Shaping a nanobody against a bacterial G/U mismatch-specific DNA glycosylase

The nanobody covers a patch of loops and neighbouring helices on a bacterial G/U mismatch-specific DNA glycosylase, a DNA repair enzyme. The surface mixes prolines, glycines, alanines and leucines with several charged residues.

Target sequence: MPAPVSGRQPMQSARNARTSAAKSGNHRGDGLPDILAPGLDVVFCGINPGRRAVASGHHFDGRGNRFWRVLFLAGFTPVSMTPAQDRLLPALGCGLTTVVGRATASASELAAHEFAAAAEGFVAKIRACGPRHLAFLGKAAYAGMTGRQELAWGRQAEPFAGAQAWVLPNPSGLNRAFSLDDLVAAYKALRVASASGPAKRP

Starting nanobody: QVQLQESGGGLVEAGGSLRLSCLGSGLISDLVTIGWFRQAPGKEREFVASIIQLRGSLNYADSVKGRFTISRDNAKNTVYLQMSSLKPEDTAVYYCAGVDFDLRWVWGQGTQVTVSS

A model of the two together, with the target as the first chain:
């Protein structure tokens, strides 16, 4: 009998049994369910969920976070979607995940060992879905998963878990280094690249 | 609940062609994405190709680009994987899989493809 998707294999099933509340529950540090599907055009990967996002069960549901507006202005979505609409992204070819599941008020609260501990499972999760592009939202997430210290914005030379890797600015309103226009320009580069694949219709 | 069943696997010589079929027992159009995965002995299951159904976009693993084509026929409720220029490295069990709008994964039972040198 074929094995299920990697997240449902016996070892991951034992982990799922111990963390079933994290996959089925969205409250009080239970984590934030991923929004993934086979072969998406782009998966966006934040560092970790914010506390409001975990409480509501919806990605990028933080005050002042610019993610949803940036996605619209960059052309990934036809309207500026709300966090409550995050589960609709796979129909648009996009997915959402985080590197570390623990919720914090700020990503700076995460210790280096939390990234190291998350790396193997994160690689397996990305391989199981097979996205064309994987966008790390902020240099810290990419650095934490790869160990690289010299990081450039944009498309990376090396694939990550079979996906073309990108490092994009963190869309948080707390990221004062990037204006809304700066974010849109960076995310639009990914949008253009993700649209240039085979155009064949089924 | 949509169920998926693969067919069309078999033994083929290197350089040859083979077409896999994935038949749904409910409307395949009820899936957000549908595609193909494969698993060689002793290796992890890996993505091969997909259709993002509402966008109509097609995605392929780098290892199969230019050699494999995914397509669907809504009238037959079937998704195909046309494989050409086959290599021994393509030997694997091939699975049809999709995700519904509740983000639940659906898998077929798999079909064996063996490419001889």
């Amino acid at each position: 009998m074929p094995a299920p998707v990697s997240g449902r294999q016996p070892m991951q099933s034992a982990r799922n049994a111990r963390t079933s509340a994290a996959k089925s529950g969205n409250h009080r540090g239970d984590g934030l369910p991923d929004i993934l599907a086979p072969g998406l055009d782009v998966v966006f990967c934040g560092i970790n969920p914010g506390r409001r996002a975990v409480a509501s069960g919806h990605h990028f549901d933080g005050r002042g976070n610019r993610f949803w507006r940036v996605l619209f202005l960059a052309g990934f979505t036809p309207v500026s979607m709300t966090p409550a609409q995050d589960r609709l992204l796979p129909a648009l070819g996009c997915g959402l995940t985080t590197v570390v599941g623990r919720a914090t008020a700020s990503a700076s609260e995460l210790a280096a060992h939390e990234f190291a501990a998350a790396a193997e499972g994160f690689v397996a999760k990305i391989r199981a879905c097979g996205p064309r592009h994987l966008a790390f939202l902020g240099k810290a997430a990419y650095a934490g998963m790869t160990g690289r210290q010299e990081l450039a914005w944009g498309r990376q030379a090396e694939p990550f878990a079979g996906a073309q890797a990108w490092v994009l600015p963190n869309p948080s309103g707390l990221n004062r280094a990037f204006s809304l226009d700066d974010l849109v320009a960076a995310y639009k580069a990914l949008r253009v690249a993700s649209a240039s694949g085979p155009a064949k219709r089924p | 609940q949509v169920q998926l069943q693969e067919s069309g696997g078999g033994l083929v010589e290197a350089g040859g062609s083979l077409r896999l079929s994935c038949l749904g027992s409910g409307l395949i159009s009820d899936l957000v994405t549908i595609g193909w995965f494969r698993q060689a002995p002793g290796k992890e299951r890996e993505f091969v190709a997909s259709i993002i159904q509402l966008r109509g976009s097609l995605n392929y693993a780098d290892s199969v680009k230019g050699r494999f084509t995914i397509s669907r026929d809504n009238a037959k409720n079937t998704v195909y994987l046309q494989m050409s220029s086959l290599k021994p490295e393509d030997t694997a069990v091939y699975y049809c899989a999709g995700v519904d709008f509740d983000l639940r994964w659906v898998w077929g039972q798999g079909t064996q493809v063996t490419v001889s040198s």

All structures and outcomes here are predictions from a model, and none has been checked by experiment. Numbering runs sequentially along each chain rather than by an antibody scheme. Each step makes replacements in the parent sequence, the best nanobody so far.

Problem: Alanine 97 goes to glycine and valine 99 to leucine, both in CDR3. Ala97 grazes target Pro38, and Val99 rests on target Ala37 and Pro38. What follows?

Solution: Predicted affinity decreases sharply, and no reliable pose emerges. Glycine may loosen the base of the loop, or leucine may crowd the target.

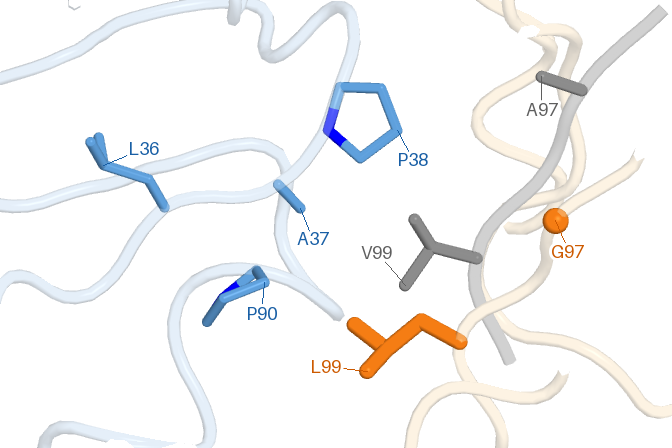
Alanine 97 to glycine and valine 99 to leucine near target Ala37 and Pro38, with old side chains gray, new ones orange and target residues blue. The close-ups each come from a single predicted structure, whose polar contacts are dashed; only those that persist from model to model count as bonds in the text.

Problem: Arginine 55 goes to isoleucine in CDR2, and aspartate 102 to glutamate in CDR3. Arg55 forms a salt bridge with target Asp41 and lies against target Leu92, hydrogen-bonding its backbone. The backbone of Asp102 bonds to target Arg87. How does the design fare?

Solution: Predicted affinity increases, and both replacements enter the parent sequence. Ile55 keeps only the Leu92 packing, Glu102 keeps the backbone bond, and a shift brings binder Leu54 onto target Ala91. Nonpolar contact with this helix may outweigh the salt bridge, though neither replacement is tested alone.

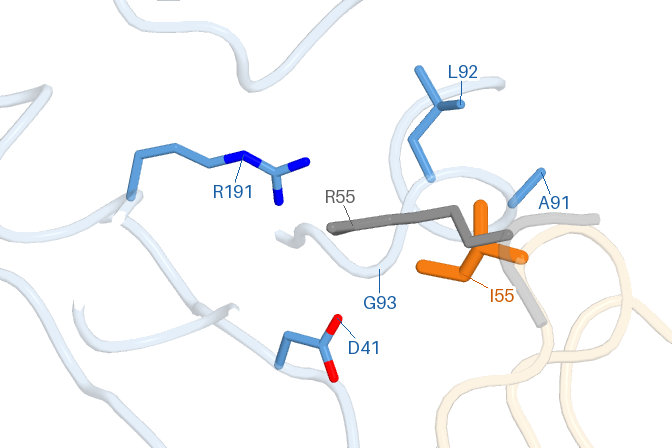
Arginine 55 to isoleucine, with target Asp41, Ala91 and Leu92.

Problem: In CDR2, Ile52 meets target Leu40 and Gly93; in CDR3, Leu103 meets target Ile35 and Arg87. What comes of changing isoleucine 52 to phenylalanine and leucine 103 to glutamine?

Solution: There is a large decrease in predicted affinity, with no dependable pose. The ring may be too bulky, or glutamine too polar beside Ile35.

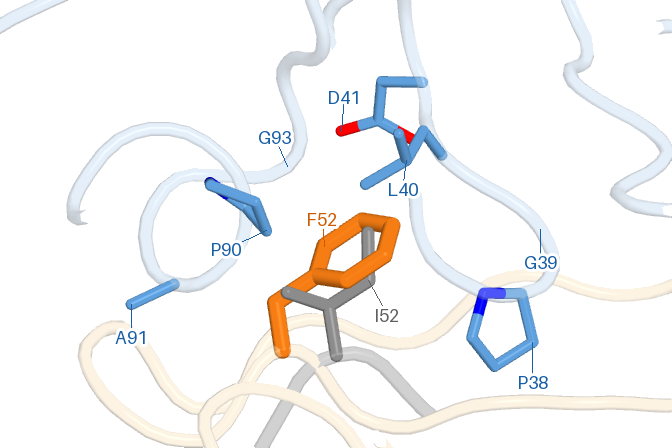
Isoleucine 52 to phenylalanine, with target Leu40 and Gly93.

Problem: Isoleucine 55 goes to methionine and asparagine 59 to threonine, both in CDR2. Ile55 touches target Leu92, while Asn59 hydrogen-bonds to target Asp41, Arg132 and the Gly39 backbone. What is the effect?

Solution: Predicted affinity decreases greatly. Met55 still meets Leu92, but Thr59 retains only the Gly39 bond. Binder Ser50 and Ser57 also lose their bonds to Gly39 and Asp41, respectively, so a disrupted polar network is a plausible cause.

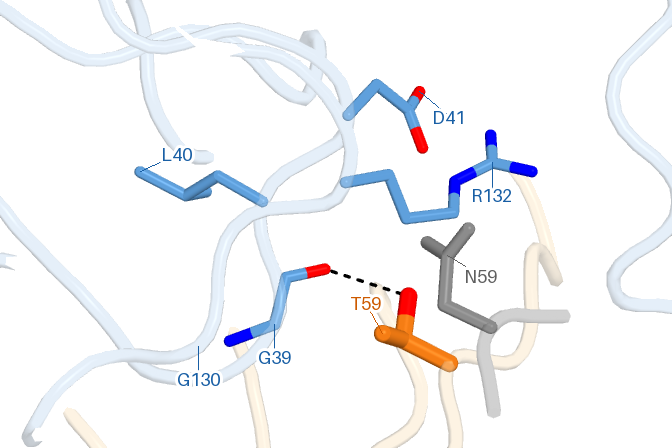
Asparagine 59 to threonine, with target Gly39, Asp41 and Arg132.

Problem: Glycine 56 goes to serine and leucine 103 to phenylalanine. Gly56, in CDR2, has no steady partner, and Leu103 lies against target Ile35 and Arg87. What happens?

Solution: A steep decrease in predicted affinity follows. Ser56 finds no partner either, while Phe103 adds target Pro90 in a shifted pose. The contacts gained do not explain the loss.

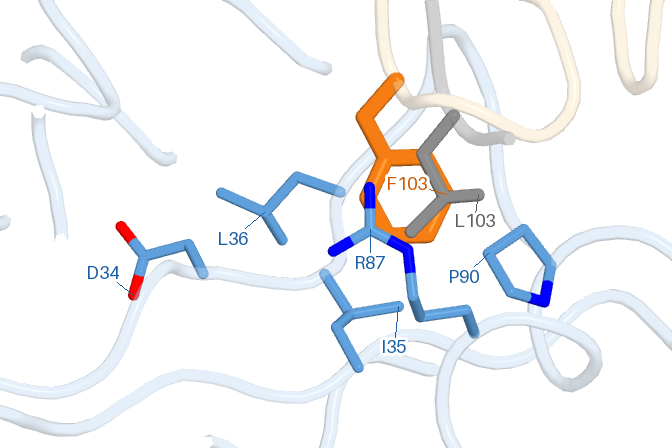
Leucine 103 to phenylalanine, with target Ile35, Arg87 and Pro90.

Problem: Ser50 in CDR2 bonds to the backbone of target Gly39, and Trp105 in CDR3 covers target Ala37, Pro38 and Cys129. What about serine 50 to alanine with tryptophan 105 to glutamate?

Solution: Predicted affinity is essentially unchanged, and the parent sequence stays. Both new residues only skim the target, but binder Thr33 gains a bond to the Pro38 backbone, which may compensate.

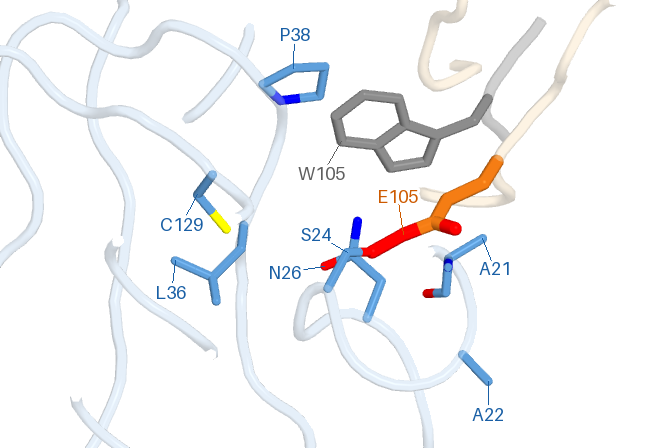
Tryptophan 105 to glutamate, with target Ala21, Pro38 and Cys129.

Problem: Valine 32 goes to isoleucine in CDR1, and isoleucine 52 to leucine. Val32 contacts target Pro90 and Ala91; Ile52 contacts target Leu40 and Gly93. Which way does this go?

Solution: Predicted affinity decreases sharply. Ile32 loses Ala91, Leu52 loses Leu40, and binder Ser50, Ile55 and Ser57 give up interactions too. The fit seems sensitive to shape even among similar nonpolar residues.

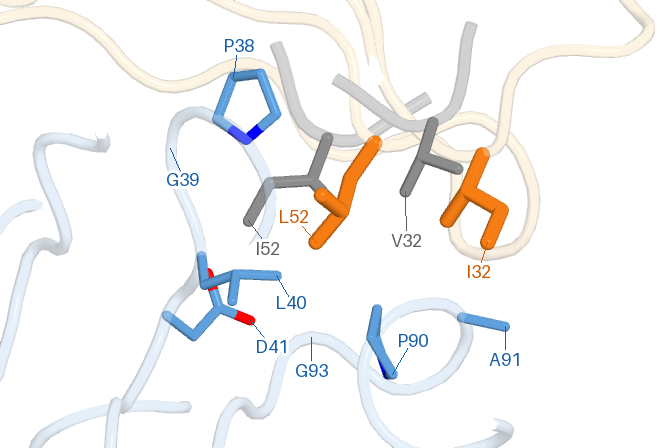
Valine 32 to isoleucine and isoleucine 52 to leucine, with target Leu40, Pro90, Ala91 and Gly93.

Problem: Within CDR1, Val32 touches target Pro90 and Ala91, and Thr33 touches target Ala37. What do valine 32 to proline and threonine 33 to asparagine do?

Solution: The pair increases predicted affinity and joins the parent sequence. Pro32 keeps Ala91, while Asn33 spans Ala37 and Pro90 and hydrogen-bonds to the Pro90 backbone. Binder Ile52 and Leu103 gain helix contacts, although Trp105 leaves target Cys129. Proline may steady the loop while the amide satisfies exposed backbone.

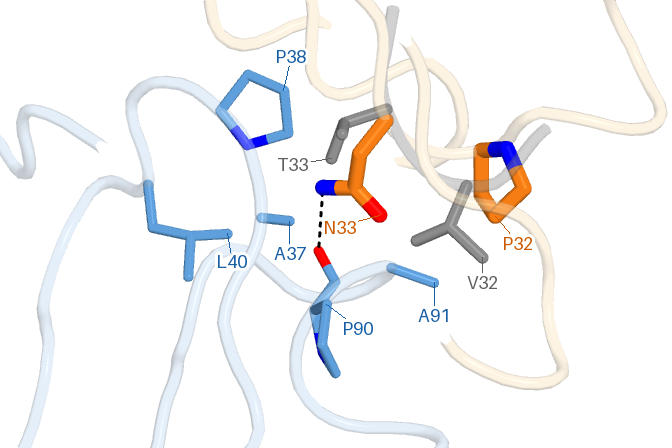
Valine 32 to proline and threonine 33 to asparagine, with target Ala37, Pro90 and Ala91.

Problem: Glycine 35 goes to leucine in CDR1, and leucine 54 to valine in CDR2. Gly35 brushes target Pro38, and Leu54 rests on target Ala91. What results?

Solution: Predicted affinity decreases heavily, and the nanobody cannot be placed reliably. There may be no room for leucine at 35, or valine may fall short of Ala91.

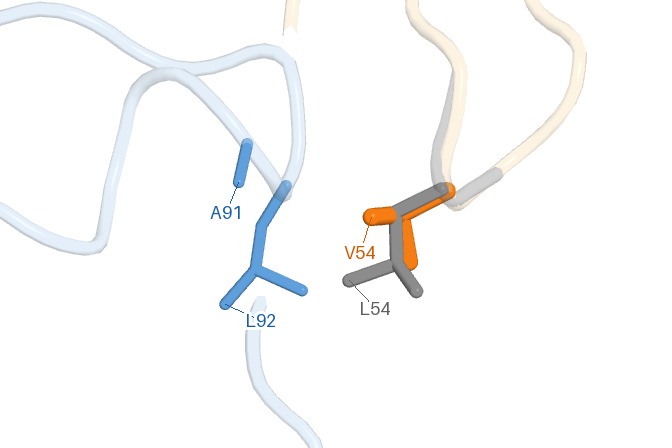
Leucine 54 to valine, overlaid on the parent's pose beside target Ala91 and Leu92.

Problem: Asparagine 33 goes to leucine and leucine 54 to valine. Asn33 touches target Ala37 and bonds to the Pro90 backbone; Leu54 touches target Ala91. How does this pair do?

Solution: Again the decrease in predicted affinity is large and the pose uncertain. Leucine cannot make asparagine's side-chain bond, but Val54, shared with the previous step, is also a suspect.

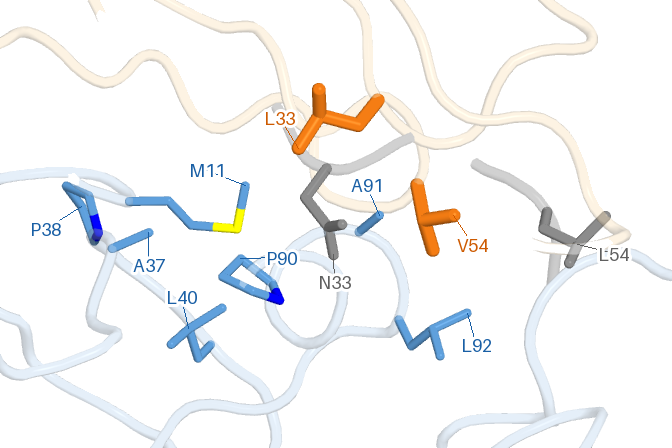
Asparagine 33 to leucine and leucine 54 to valine, with target Ala37, Pro90 and Ala91.

Problem: Binder Pro32 sits on target Ala91, and Gly56 just reaches target Lys200 and Arg201. What follows from proline 32 to histidine and glycine 56 to leucine?

Solution: Predicted affinity decreases greatly. His32 adds target Pro90, and Leu56 stays peripheral. Binder Asn33 and Leu103 both leave Pro90, with Asn33 bonding to the target's Pro38 backbone instead. Losing proline or glycine may alter the loop shapes behind those contacts.

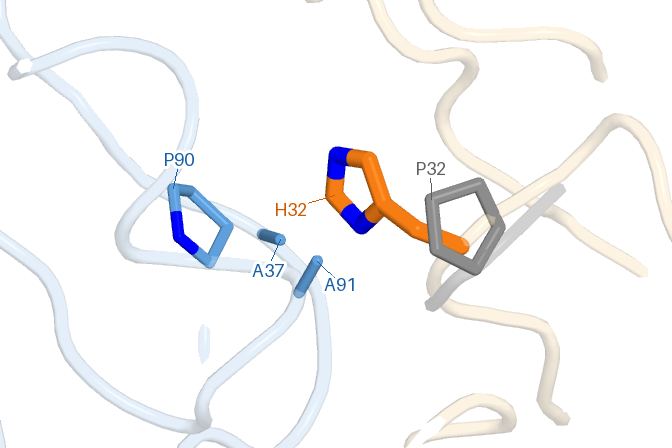
Proline 32 to histidine, with target Ala37, Pro90 and Ala91.

Problem: Isoleucine 52 goes to valine and leucine 103 to isoleucine. Ile52 meets target Leu40, Ala91 and Gly93; Leu103 meets target Ile35, Arg87 and Pro90. What is the result?

Solution: Predicted affinity holds about level, so the parent sequence remains. Val52 loses Leu40, while Ile103 keeps the same partners. New bonds from binder Ser50 to target Pro38 and binder Asn59 to target Arg132 may offset the loss.

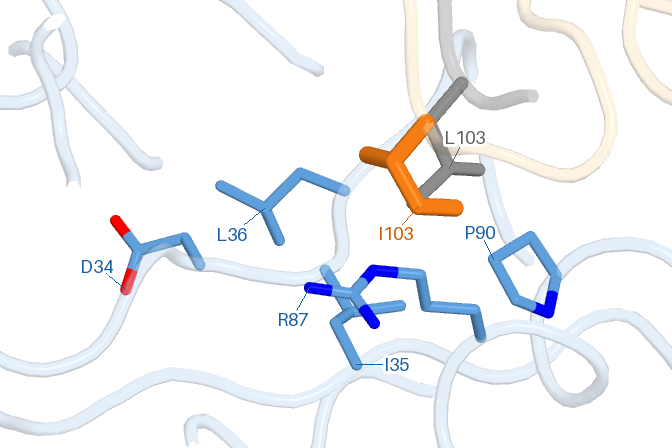
Leucine 103 to isoleucine, with target Ile35, Arg87 and Pro90.

Problem: Asparagine 33 goes to isoleucine and serine 57 to arginine. Asn33 bonds to the backbone of target Pro90, and Ser57, in CDR2, bonds to target Asp41. What happens?

Solution: Predicted affinity decreases. Ile33 touches more of the target but lacks the backbone bond, which may be the cost. Arg57 forms a salt bridge with Asp41 while approaching the like charges of target Arg132 and Arg191.

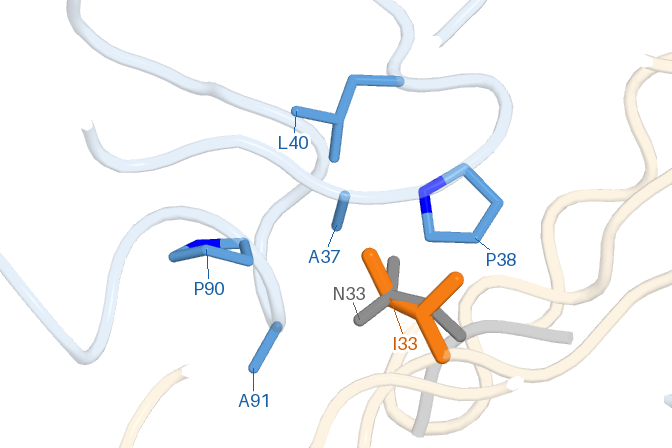
Asparagine 33 to isoleucine, with target Ala37, Pro38, Leu40 and Pro90.

Problem: Serine 57 goes to arginine and leucine 103 to valine. Ser57 bonds to target Asp41, and Leu103 contacts target Ile35, Arg87 and Pro90. How does the design respond?

Solution: Predicted affinity increases, and both replacements pass into the parent sequence. Arg57 pairs with Asp41 near the same positive charges, and Val103 keeps Ile35 and Arg87. Binder Ser50 gains a bond to the target's Pro38 backbone, and Trp105 reaches target Leu36. Since the previous step also has Arg57, the difference lies in keeping Asn33, adding Val103, or both.

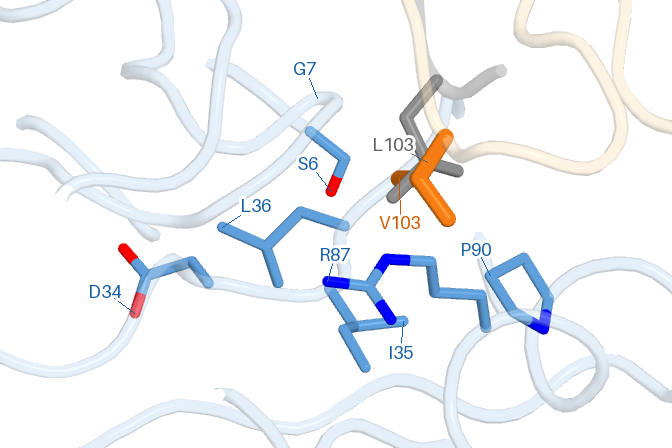
Leucine 103 to valine, with target Ile35, Leu36 and Arg87.

Problem: Binder Pro32 touches target Ala91, while Asn59 bonds to target Gly39 and Asp41 and leans on Arg132. What about proline 32 to methionine with asparagine 59 to tryptophan?

Solution: The result is a decrease in predicted affinity. Met32 adds target Leu88 and Pro90, and Trp59 keeps both bonds while reaching target Gly197 and Pro198. These broader contacts leave the decrease unexplained.

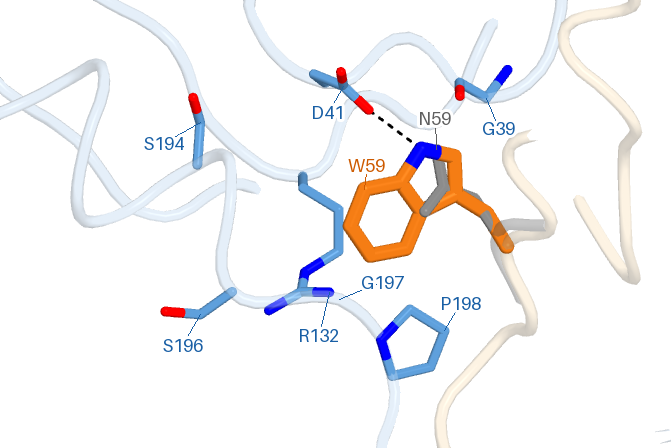
Asparagine 59 to tryptophan, with target Gly39, Asp41, Arg132 and Pro198.

Problem: Leucine 54 goes to lysine and tryptophan 105 to glycine. Leu54 meets target Ala91, and Trp105 covers target Gly7, Leu36, Ala37 and Pro38. What is the effect?

Solution: Predicted affinity decreases steeply, with no trustworthy pose. Tryptophan was replaced earlier without net cost, so a charge beside Ala91 or glycine's flexibility may matter more than the missing ring.

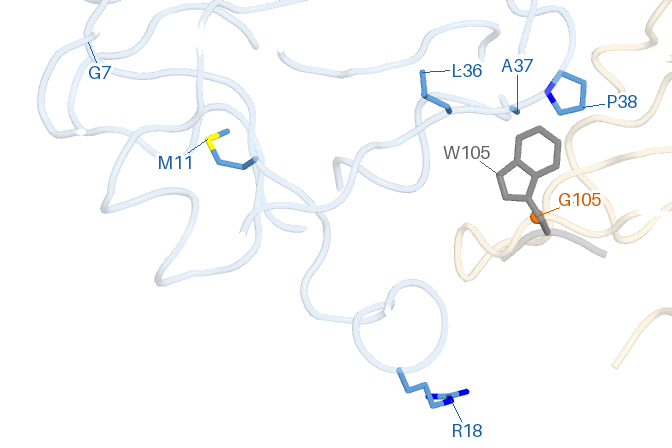
Tryptophan 105 to glycine, with target Gly7, Leu36, Ala37 and Pro38.

Problem: Binder Ser50 bonds to the backbone of target Pro38 and Gly39, and Arg57 pairs with target Asp41. What do serine 50 to aspartate and arginine 57 to asparagine do?

Solution: They greatly decrease predicted affinity. The nanobody adopts a different pose, with Asp50 pairing with target Arg148 and Asn57 bonding to the backbone of target Pro159. Adding negative charge and removing positive charge near Asp41 probably disfavors the original site.

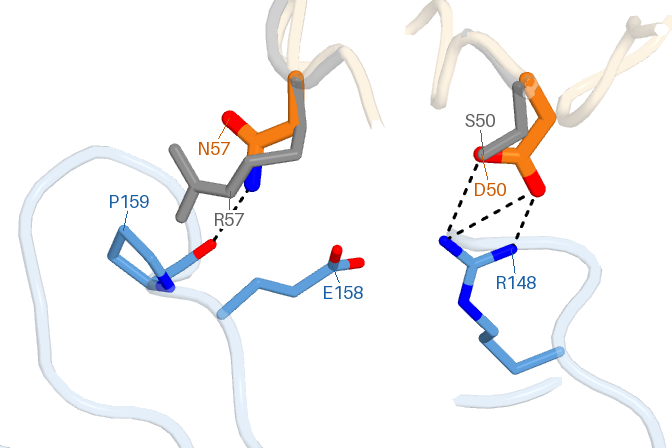
Serine 50 to aspartate and arginine 57 to asparagine, with the parent overlaid on the variant's pose near target Arg148 and Pro159.

Problem: Leucine 54 goes to valine and asparagine 59 to aspartate. Leu54 touches target Ala91, and Asn59 bonds to target Gly39 and Asp41. What follows?

Solution: Predicted affinity decreases sharply, and the pose is unresolved. Asp59 may be repelled by Asp41, although every variant carrying Val54 fares this way.

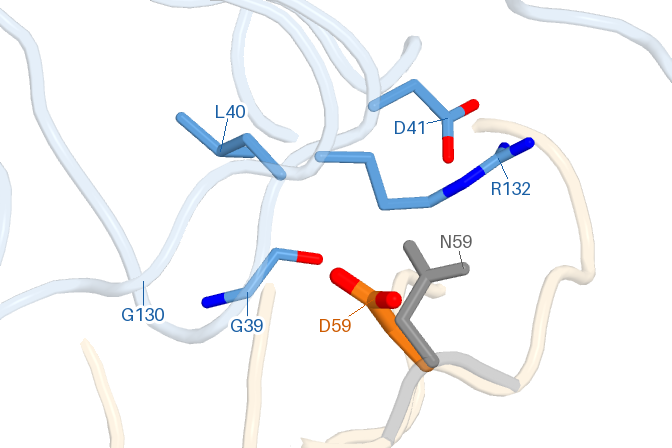
Asparagine 59 to aspartate, overlaid on the parent's pose beside target Gly39, Asp41 and Arg132.

The best design overall carries valine 32 to proline, threonine 33 to asparagine, arginine 55 to isoleucine, serine 57 to arginine, aspartate 102 to glutamate and leucine 103 to valine. Its predicted affinity is far above the starting nanobody's, and its interface is modelled with confidence.

Final nanobody: QVQLQESGGGLVEAGGSLRLSCLGSGLISDLPNIGWFRQAPGKEREFVASIIQLIGRLNYADSVKGRFTISRDNAKNTVYLQMSSLKPEDTAVYYCAGVDFEVRWVWGQGTQVTVSS

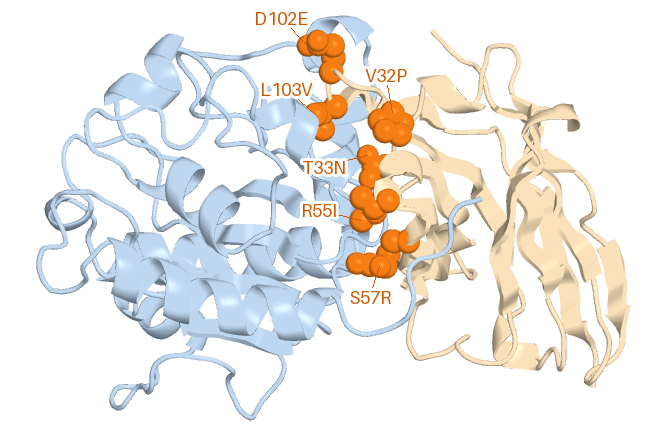
The final complex, with the target pale blue, the binder pale orange and side chains that differ from the start as orange spheres.

The predictions favor a binder that combines hydrogen bonds to the target's Pro38 to Asp41 loop with nonpolar contact along its Arg87 to Leu92 helix. On the binder, Ser50 and Asn59 supply neutral polar groups for the loop, Arg57 pairs with target Asp41, and Asn33 bonds to the backbone of target Pro90. Binder Pro32, Ile52, Leu54 and Ile55 cover target Ala91 and Leu92. A branched aliphatic residue at 103 suits target Ile35 and Arg87. Framework Phe37 and Phe47 meet target Pro38, as does Trp105, which appears more replaceable.

Because replacements come in pairs, individual preferences remain inferences. The predictions lean against acidic residues at binder positions 50 and 59, nonpolar residues at 33, aromatic rings at 52 and 103, and valine or lysine at 54. They favor keeping the glycines at 35 and 56, and they do not reward a larger side chain simply for touching more of the target.